# Fitting a nanobody to UPF0102 protein VP0448

The nanobody covers a patch of the bacterial UPF0102 protein VP0448 where strands, loops and part of a helix meet, mixing nonpolar side chains with charged ones. All structures and binding outcomes here are computed predictions, and none comes from an experiment.

Target sequence: MGLFSKRQIGNQYETLAKQYLQRQGLRFLDQNYLTKFGEIDLIFQQDETIVFVEVKYRKNDHFGSAAEMVTNAKMRKLIKTAQVWLSQQRTMNTIDYRFDVIAIHDSGRDINWIQNAISEG

Starting nanobody: QVQLQESGGGLVQAGGSLRLSCTTSGFTSRIYIMSWFRQAPGEEREFVGAISRRKGSTDYADSVKGRFTISRDNAKNTFYLQMNSLKTEDTAVYYCAASKIIVPRGEEYYDYWGQGTQVTVSS

Structure prediction before any mutation:
Amino acid sequence: MGLFSKRQIGNQYETLAKQYLQRQGLRFLDQNYLTKFGEIDLIFQQDETIVFVEVKYRKNDHFGSAAEMVTNAKMRKLIKTAQVWLSQQRTMNTIDYRFDVIAIHDSGRDINWIQNAISEG
Amino acid sequence: QVQLQESGGGLVQAGGSLRLSCTTSGFTSRIYIMSWFRQAPGEEREFVGAISRRKGSTDYADSVKGRFTISRDNAKNTFYLQMNSLKTEDTAVYYCAASKIIVPRGEEYYDYWGQGTQVTVSS
């Protein structure tokens, strides 16, 4: 058995998050969408809403003040990246979208889906 | 069973108008986008325009913007493509299609297709 790289481990948790959301009935559209502004881990559709998803893995992660600080800076990058993705679609005049977080703990045994986790200020 | 049927194709002179109809049946609440595509001989199918099922928002290819209009009559389960100021390059088989994806980028994102109707624009 060979050693897993950090990217291979991250891919495993992205796969778990993808499968989890598919089981919730969301339709997978894209993944690992990279721009000069940042990256979006997963992109789904739920009903008529585009759902941009950030996947986080932490052994003992806690949603406290540190998460809020990272969320604000990360949020601006995610919004810009999402707008680039949206601009590349043949889109109607308005498309509803949101940003969700999938938090994975306990080696994948605890999956927490936080809807509307990122809101613009 | 989801079905789409186009009608209204035919021969028309350049500068003229034609309205295509797409009659639908068996649609579920998870079909969000109705679109028109067209295919000229020897070419790939190209997007013409789309309408969102709930919001009625529309989008059009640059080549037809301002000349073509998509509309819907919910009572008749029918979508229309009104084509005005027709040009010879509009000659094609026109297809009605439906998608479960709200941002379909290409024909591979469309789940259901009609059989097509021929539009021929003569000079």
């Amino acid at each position: 058995m060979g050693l897993f790289s950090k990217r291979q481990i991250g891919n495993q948790y992205e796969t778990l998050a993808k499968q989890y959301l598919q089981r919730q009935g969301l339709r997978f559209l894209d993944q690992n969408y990279l721009t000069k502004f940042g990256e979006i881990d997963l992109i789904f559709q739920q009903d008529e809403t585009i759902v941009f998803v950030e996947v986080k893995y932490r052994k003992n992660d806690h949603f406290g003040s540190a998460a809020e600080m990272v969320t604000n800076a990360k949020m601006r990058k995610l919004i810009k990246t999402a707008q680039v993705w949206l601009s590349q679609q043949r889109t109607m005049n308005t498309i509803d979208y949101r940003f969700d977080v999938i938090a994975i703990h306990d080696s994948g045994r605890d999956i927490n889906w936080i809807q509307n986790a990122i809101s613009e200020g | 069973q989801v079905q789409l049927q186009e009608s209204g194709g035919g021969l028309v002179q350049a500068g003229g108008s034609l309205r295509l109809s797409c009659t639908t049946s068996g649609f579920t609440s998870r079909i969000y986008i109705m679109s028109w595509f067209r295919q000229a001989p020897g070419e790939e199918r190209e997007f013409v325009g789309a309408i969102s099922r709930r919001k009625g928002s529309t989008d059009y290819a640059d080549s037809v913007k301002g000349r073509f209009t998509i509309s819907r009559d919910n009572a008749k389960n029918t979508f229309y493509l009104q084509m005005n100021s027709l040009k010879t390059e509009d000659t094609a088989v026109y297809y009605c299609a439906a998608s479960k994806i709200i941002v379909p980028r290409g024909e591979e994102y469309y789940d259901y297709w009609g059989q097509g109707t021929q539009v021929t624009v003569s000079s």

The target's strands supply Arg27, Phe28, Leu29, Gln45 and Ile50, and its helix supplies Trp85 and Gln89. Its loops carry the acidic pair Asp47 and Glu48 and the stretch from Arg90 to Asp96. The nanobody faces them mainly with its binding loops, CDR1, CDR2 and CDR3. Numbering is sequential along each chain, not an antibody scheme. Each trial mutates the current lead, the best nanobody so far.

## CDR3 against the helix and strands

Q: What does leucine in place of Val103, in CDR3, do?

A: It is predicted to stabilize the complex and becomes the current lead. Valine touches target Gln89 and Thr91, while the longer leucine keeps Gln89 and trades Thr91 for Trp85, plausibly a better partner for a nonpolar side chain. Binder Pro104 also settles against target Arg90 and Met92, although binder Phe47 leaves Arg90 and binder Arg105 brings a like charge near it.

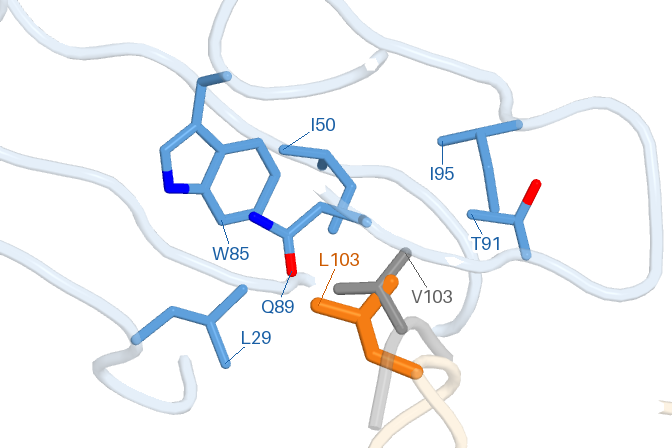
Leucine (orange) in place of Val103 (gray), with target Leu29, Ile50, Trp85, Gln89, Thr91 and Ile95 in blue. Dashes in these pictures mark polar contacts in a single prediction; the text follows the consensus of the predictions, so the two can differ.

Q: How does tryptophan in place of Ile101, also in CDR3, fare?

A: It comes out behind in the prediction. The ring keeps isoleucine's contacts with target Arg27 and Leu29 and adds Phe28. However, binder Ala50 and Ser57 lose target Met92, and binder Lys100 nears the similarly positive Arg27. These shifts may outweigh the local gain.

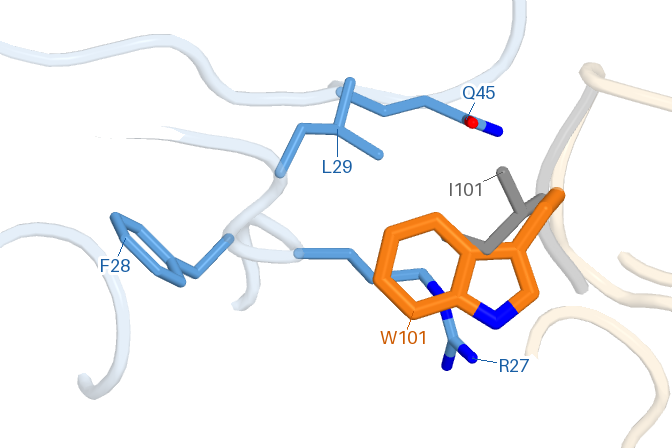
Tryptophan in place of Ile101, beside target Arg27, Phe28 and Leu29.

Q: What about phenylalanine in place of Ile101?

A: Predicted binding is about level, so isoleucine stays. Both side chains lie against target Arg27 and Leu29. Binder Leu103 gains Leu29, and binder Lys100 touches Arg27 despite their like charges, with no evident net benefit.

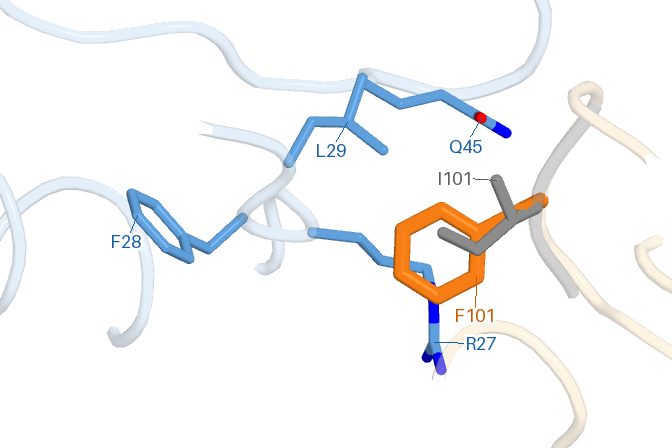
Phenylalanine in place of Ile101, beside target Arg27, Phe28 and Leu29.

Q: What follows from tryptophan in place of Arg53 and tyrosine in place of Ser57, both in CDR2, with leucine in place of Ile101?

A: The set is predicted to destabilize the complex greatly, and no reliable arrangement emerges. In the current lead, Arg53 has no steady partner, Ser57 touches target Met92 and hydrogen bonds to Asn93, and Ile101 covers target Arg27 and Leu29. The loss cannot be assigned to any one mutation.

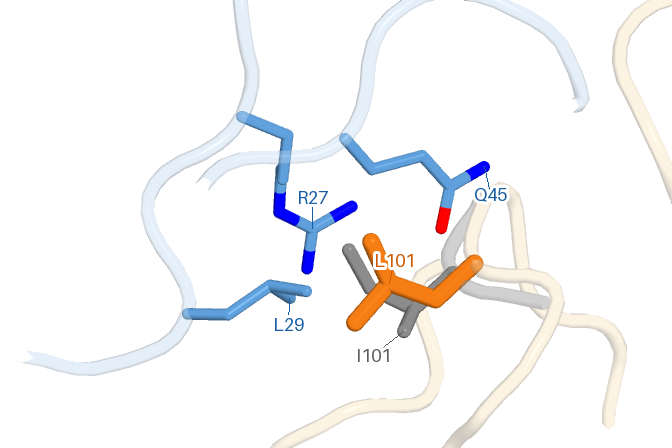
Leucine in place of Ile101, with target Arg27, Leu29 and Gln45.

## The acidic loop and neighboring strands

Q: How does arginine in place of Tyr32, in CDR1, compare?

A: It is predicted to diminish binding. Tyrosine rests against target Asp47 and Glu48, whereas arginine forms a salt bridge with Glu48 and leaves Asp47. Binder Ala50 and Pro104 also lose target Met92 and Arg90, respectively. A charge pair may be a poor substitute for the ring's broad contact.

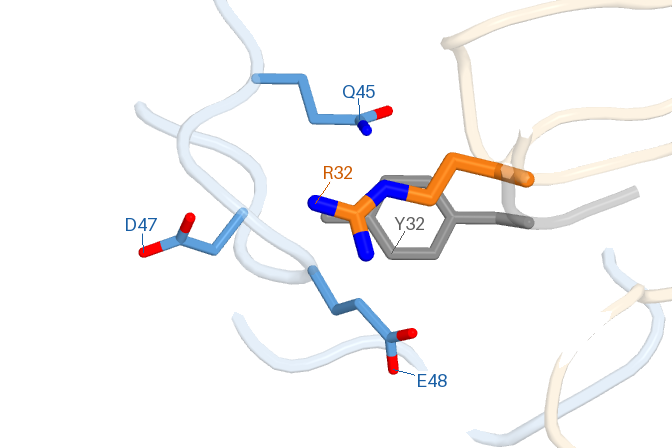
Arginine in place of Tyr32, near target Gln45, Asp47 and Glu48.

Q: What happens with phenylalanine in place of both Tyr32 and CDR3's Lys100, plus asparagine in place of CDR3's Asp111?

A: This variant falls behind in the prediction. Phe32 keeps tyrosine's contacts, and Phe100 retains the backbone hydrogen bond to target Gln45 while leaning on Arg27. Neutral Asn111 loses the salt bridge to target Arg27, and binder Arg30 now lies near that positive charge. Poorer charge pairing is a possible cause, though the mutations are not separated.

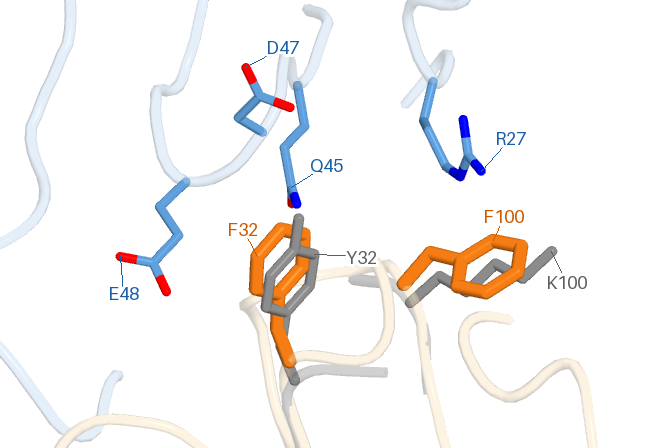
Phenylalanine in place of Tyr32 and Lys100, with target Arg27, Gln45, Asp47 and Glu48.

Q: What does alanine in place of Ile101 do?

A: It is predicted to destabilize the complex. Alanine still touches target Arg27 but no longer reaches Leu29. A new backbone hydrogen bond from binder Tyr109 to Arg27 apparently cannot repay the lost nonpolar contact.

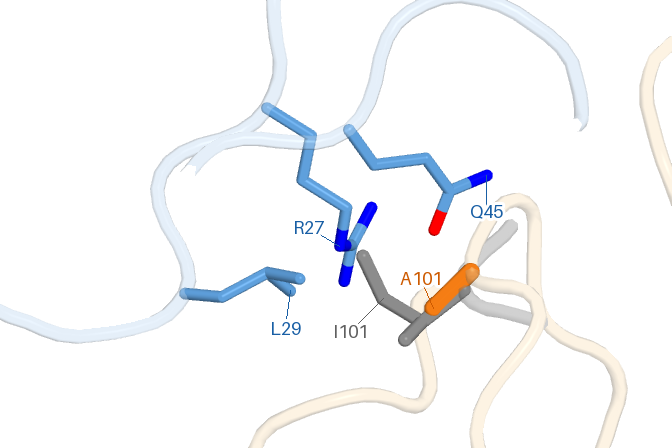
Alanine in place of Ile101, with target Arg27, Leu29 and Gln45.

Q: How do lysine in place of Ser57, isoleucine in place of Asp59 (CDR2) and phenylalanine in place of Ile102 (CDR3) fare together?

A: They come out behind in the prediction, with the nanobody's placement uncertain. Beforehand, Ser57 hydrogen bonds to target Asn93, Asp59 forms a salt bridge with target Arg90, and Ile102 nestles among target Gln45, Glu48, Ile50 and Ile95. Lost polar pairing or crowding by the ring could each contribute.

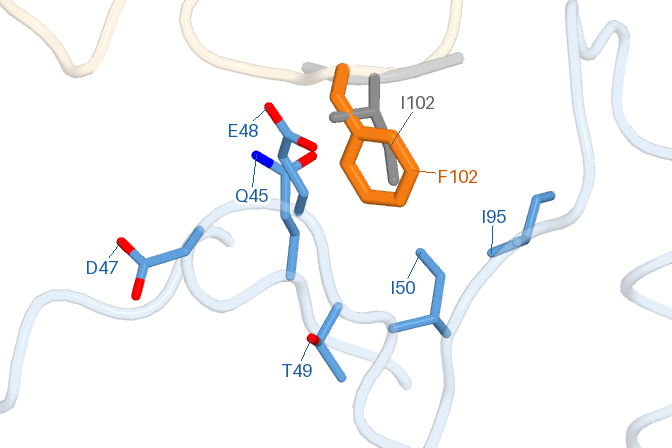
Phenylalanine in place of Ile102, among target Gln45, Glu48, Ile50 and Ile95.

## Around target Met92 and Glu48

Q: What is the effect of glutamine in place of Pro104, in CDR3?

A: It is predicted to boost binding and joins Leu103 in the current lead. Proline lies against target Arg90 and Met92. Glutamine keeps the Met92 contact and hydrogen bonds to the backbone of Arg90. Proline cannot donate a hydrogen bond, so this added link is a likely source of the gain.

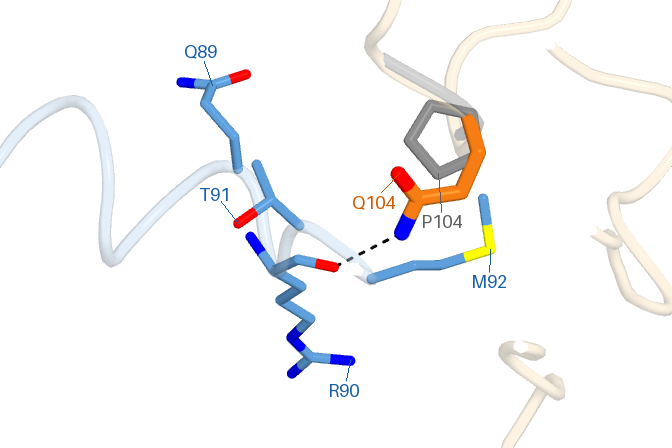
Glutamine in place of Pro104, beside target Gln89, Arg90, Thr91 and Met92.

Q: And glutamine in place of Ile102?

A: The prediction puts it far behind, without a dependable bound structure. Isoleucine makes a backbone hydrogen bond to target Gln45, and its side chain meets the target's nonpolar Ile50 and Ile95. An amide there would probably give up water without finding good hydrogen bond partners.

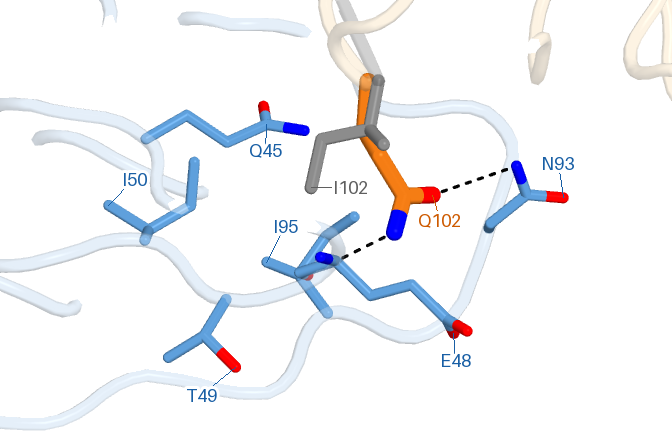
Glutamine in place of Ile102, among target Gln45, Glu48, Ile50 and Ile95.

Q: How does aspartate in place of Tyr32 fare?

A: It is predicted to diminish binding sharply, and its contacts cannot be assigned. The mutation removes the ring resting on target Asp47 and Glu48 and supplies a negative charge that those residues would probably repel.

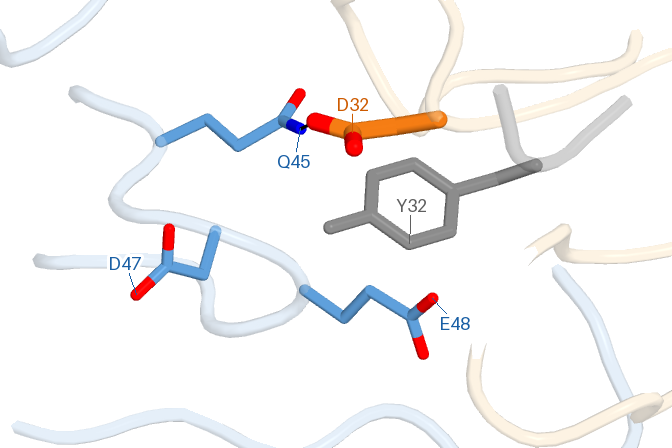
Aspartate in place of Tyr32, near target Gln45, Asp47 and Glu48.

Q: What comes of phenylalanine in place of Ile33, in CDR1?

A: It is predicted to destabilize the complex severely, leaving no trustworthy placement. Isoleucine sits against target Met92. Phenylalanine is also nonpolar, but its larger, rigid ring may not fit the same space.

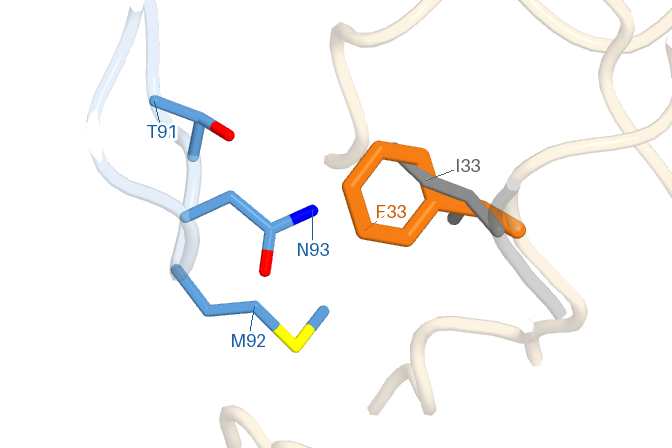
Phenylalanine in place of Ile33, with target Thr91, Met92 and Asn93.

## From the target's strands to its Thr94 loop

Q: What results from glutamate in place of Ser57, tryptophan in place of Ile101 and valine in place of Ile102?

A: The combination comes out ahead in the prediction, and all three enter the current lead. Where serine reaches target Met92 and Asn93, glutamate extends to Thr94, hydrogen bonding to its side chain and to the backbones of Asn93 and Thr94. Trp101 adds target Phe28, and Val102 keeps isoleucine's partners.

Nearby, binder Lys55 gains a hydrogen bond to the target's Thr94 backbone and a salt bridge with Asp96. Binder Ser52 meets target Met92 as Ala50 and Asp59 leave it, and binder Leu103 loses target Gln89. Since tryptophan alone falls behind on an earlier lead, the CDR2 network is a tempting explanation, but no trial isolates it.

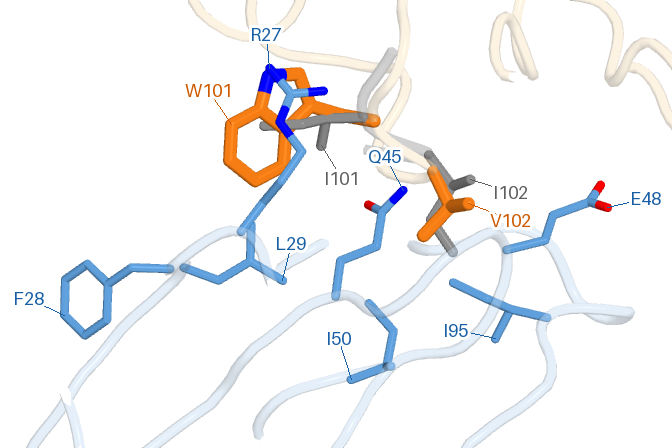
Valine in place of Ile102 and tryptophan in place of Ile101, with target Arg27, Phe28, Leu29, Ile50 and Ile95.

Q: What about phenylalanine in place of Ile51 (CDR2), glutamate in place of Trp101 and aspartate in place of Arg105 (CDR3)?

A: Together they are predicted to diminish binding greatly, and the new contacts are unresolved. Ile51 only grazes target Met92, Trp101 covers target Arg27, Phe28 and Leu29, and Arg105 lies against target Arg90. Acids might seem suited to those arginines, but lost nonpolar cover or added bulk at position 51 may matter more.

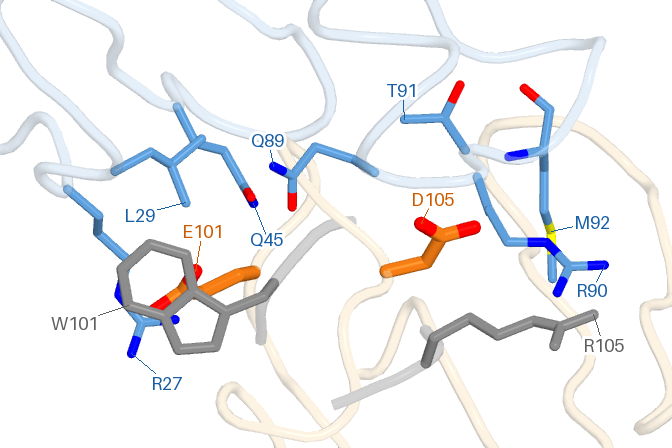
Glutamate in place of Trp101 and aspartate in place of Arg105, laid onto the earlier design's pose near target Arg27, Leu29 and Arg90.

Q: How does arginine in place of Tyr32 fare on this lead?

A: It lands far behind in the prediction, now with no credible bound arrangement. This again suggests that target Asp47 and Glu48 are better served by the ring than by an opposite charge.

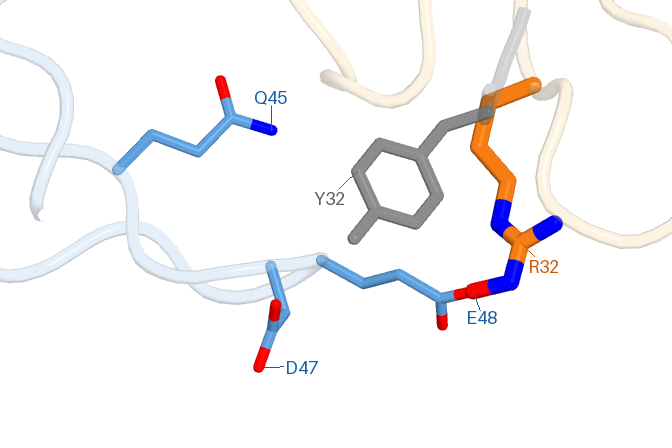
Arginine in place of Tyr32, with target Gln45, Asp47 and Glu48.

Q: And phenylalanine in place of Ile33 on this lead?

A: Once more it is predicted to destabilize the complex heavily, and the nanobody cannot be placed with confidence. The space where isoleucine meets target Met92 still seems unsuited to a ring.

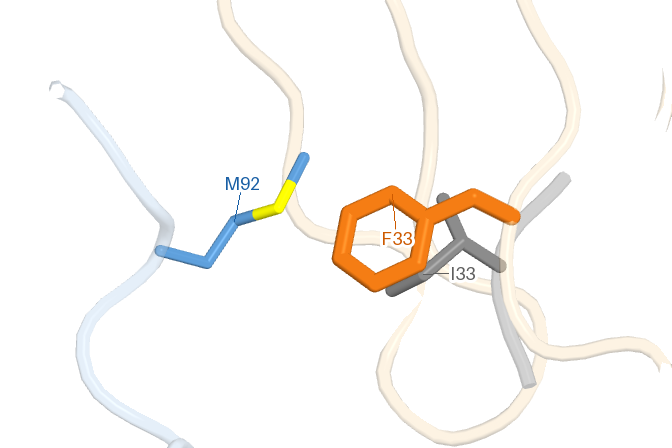
Phenylalanine in place of Ile33, beside target Met92.

Q: What does arginine in place of Lys55, in CDR2, do?

A: It is predicted to diminish binding steeply despite preserving the charge. Arginine still touches target Thr94 but loses lysine's hydrogen bond to that backbone and its salt bridge with Asp96. Binder Glu57 also loses its bond to the Thr94 backbone, and binder Lys100 its backbone bond to target Arg27. Binder Trp101 and Leu103 gain target Gln45 and Gln89, respectively, but arginine's broad tip seems to upset the polar network.

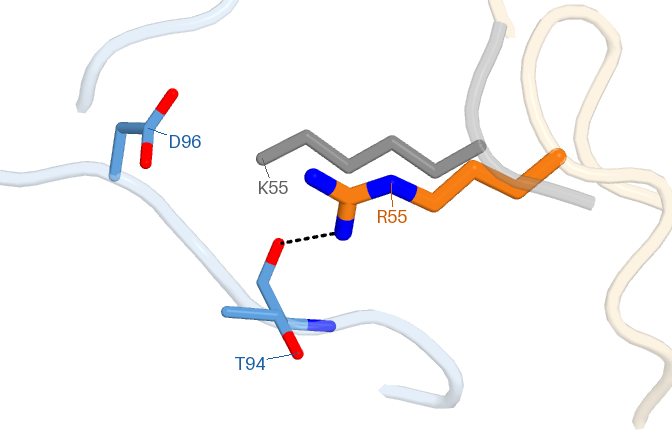
Arginine in place of Lys55, near target Thr94 and Asp96.

## The whole interface

The best design carries Glu57, Trp101, Val102, Leu103 and Gln104. It comes out far ahead of the start in the prediction, and its interface is modelled with moderate confidence.

Final nanobody: QVQLQESGGGLVQAGGSLRLSCTTSGFTSRIYIMSWFRQAPGEEREFVGAISRRKGETDYADSVKGRFTISRDNAKNTFYLQMNSLKTEDTAVYYCAASKWVLQRGEEYYDYWGQGTQVTVSS

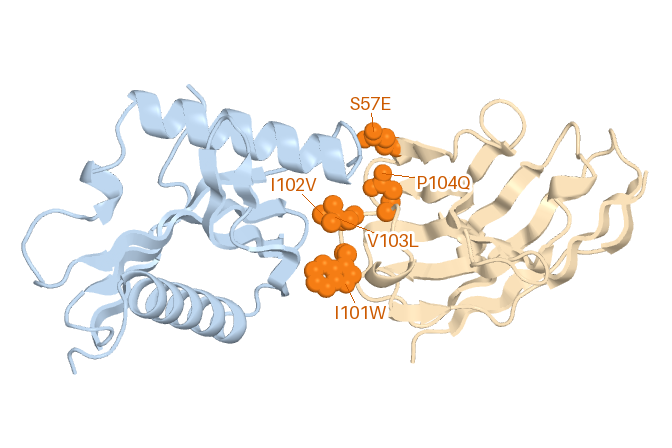
The final complex, with the target pale blue, the nanobody pale orange and the mutated side chains as orange spheres.

The predictions favor a nonpolar CDR3 core: enough side chain at binder position 101 to reach target Leu29, valine or isoleucine at 102 against target Ile50 and Ile95, and leucine at 103 against target Trp85. In CDR1, they favor tyrosine at 32 on the acidic loop and isoleucine at 33 on target Met92. Around this core they favor well-placed polar groups, with binder Gln104 bonding to the target's Arg90 backbone, binder Lys55 and Glu57 engaging the target from Asn93 to Asp96, and binder Asp111 paired with target Arg27. Support for Glu57, Trp101, Val102 and Asp111 comes only from combined mutations.

On the binder, the predictions disfavor a charge at 32, an aromatic ring at 33, arginine at 55, alanine at 101 and a polar amide at 102. This surface appears to reward shape and hydrogen bond geometry more than charge matching alone.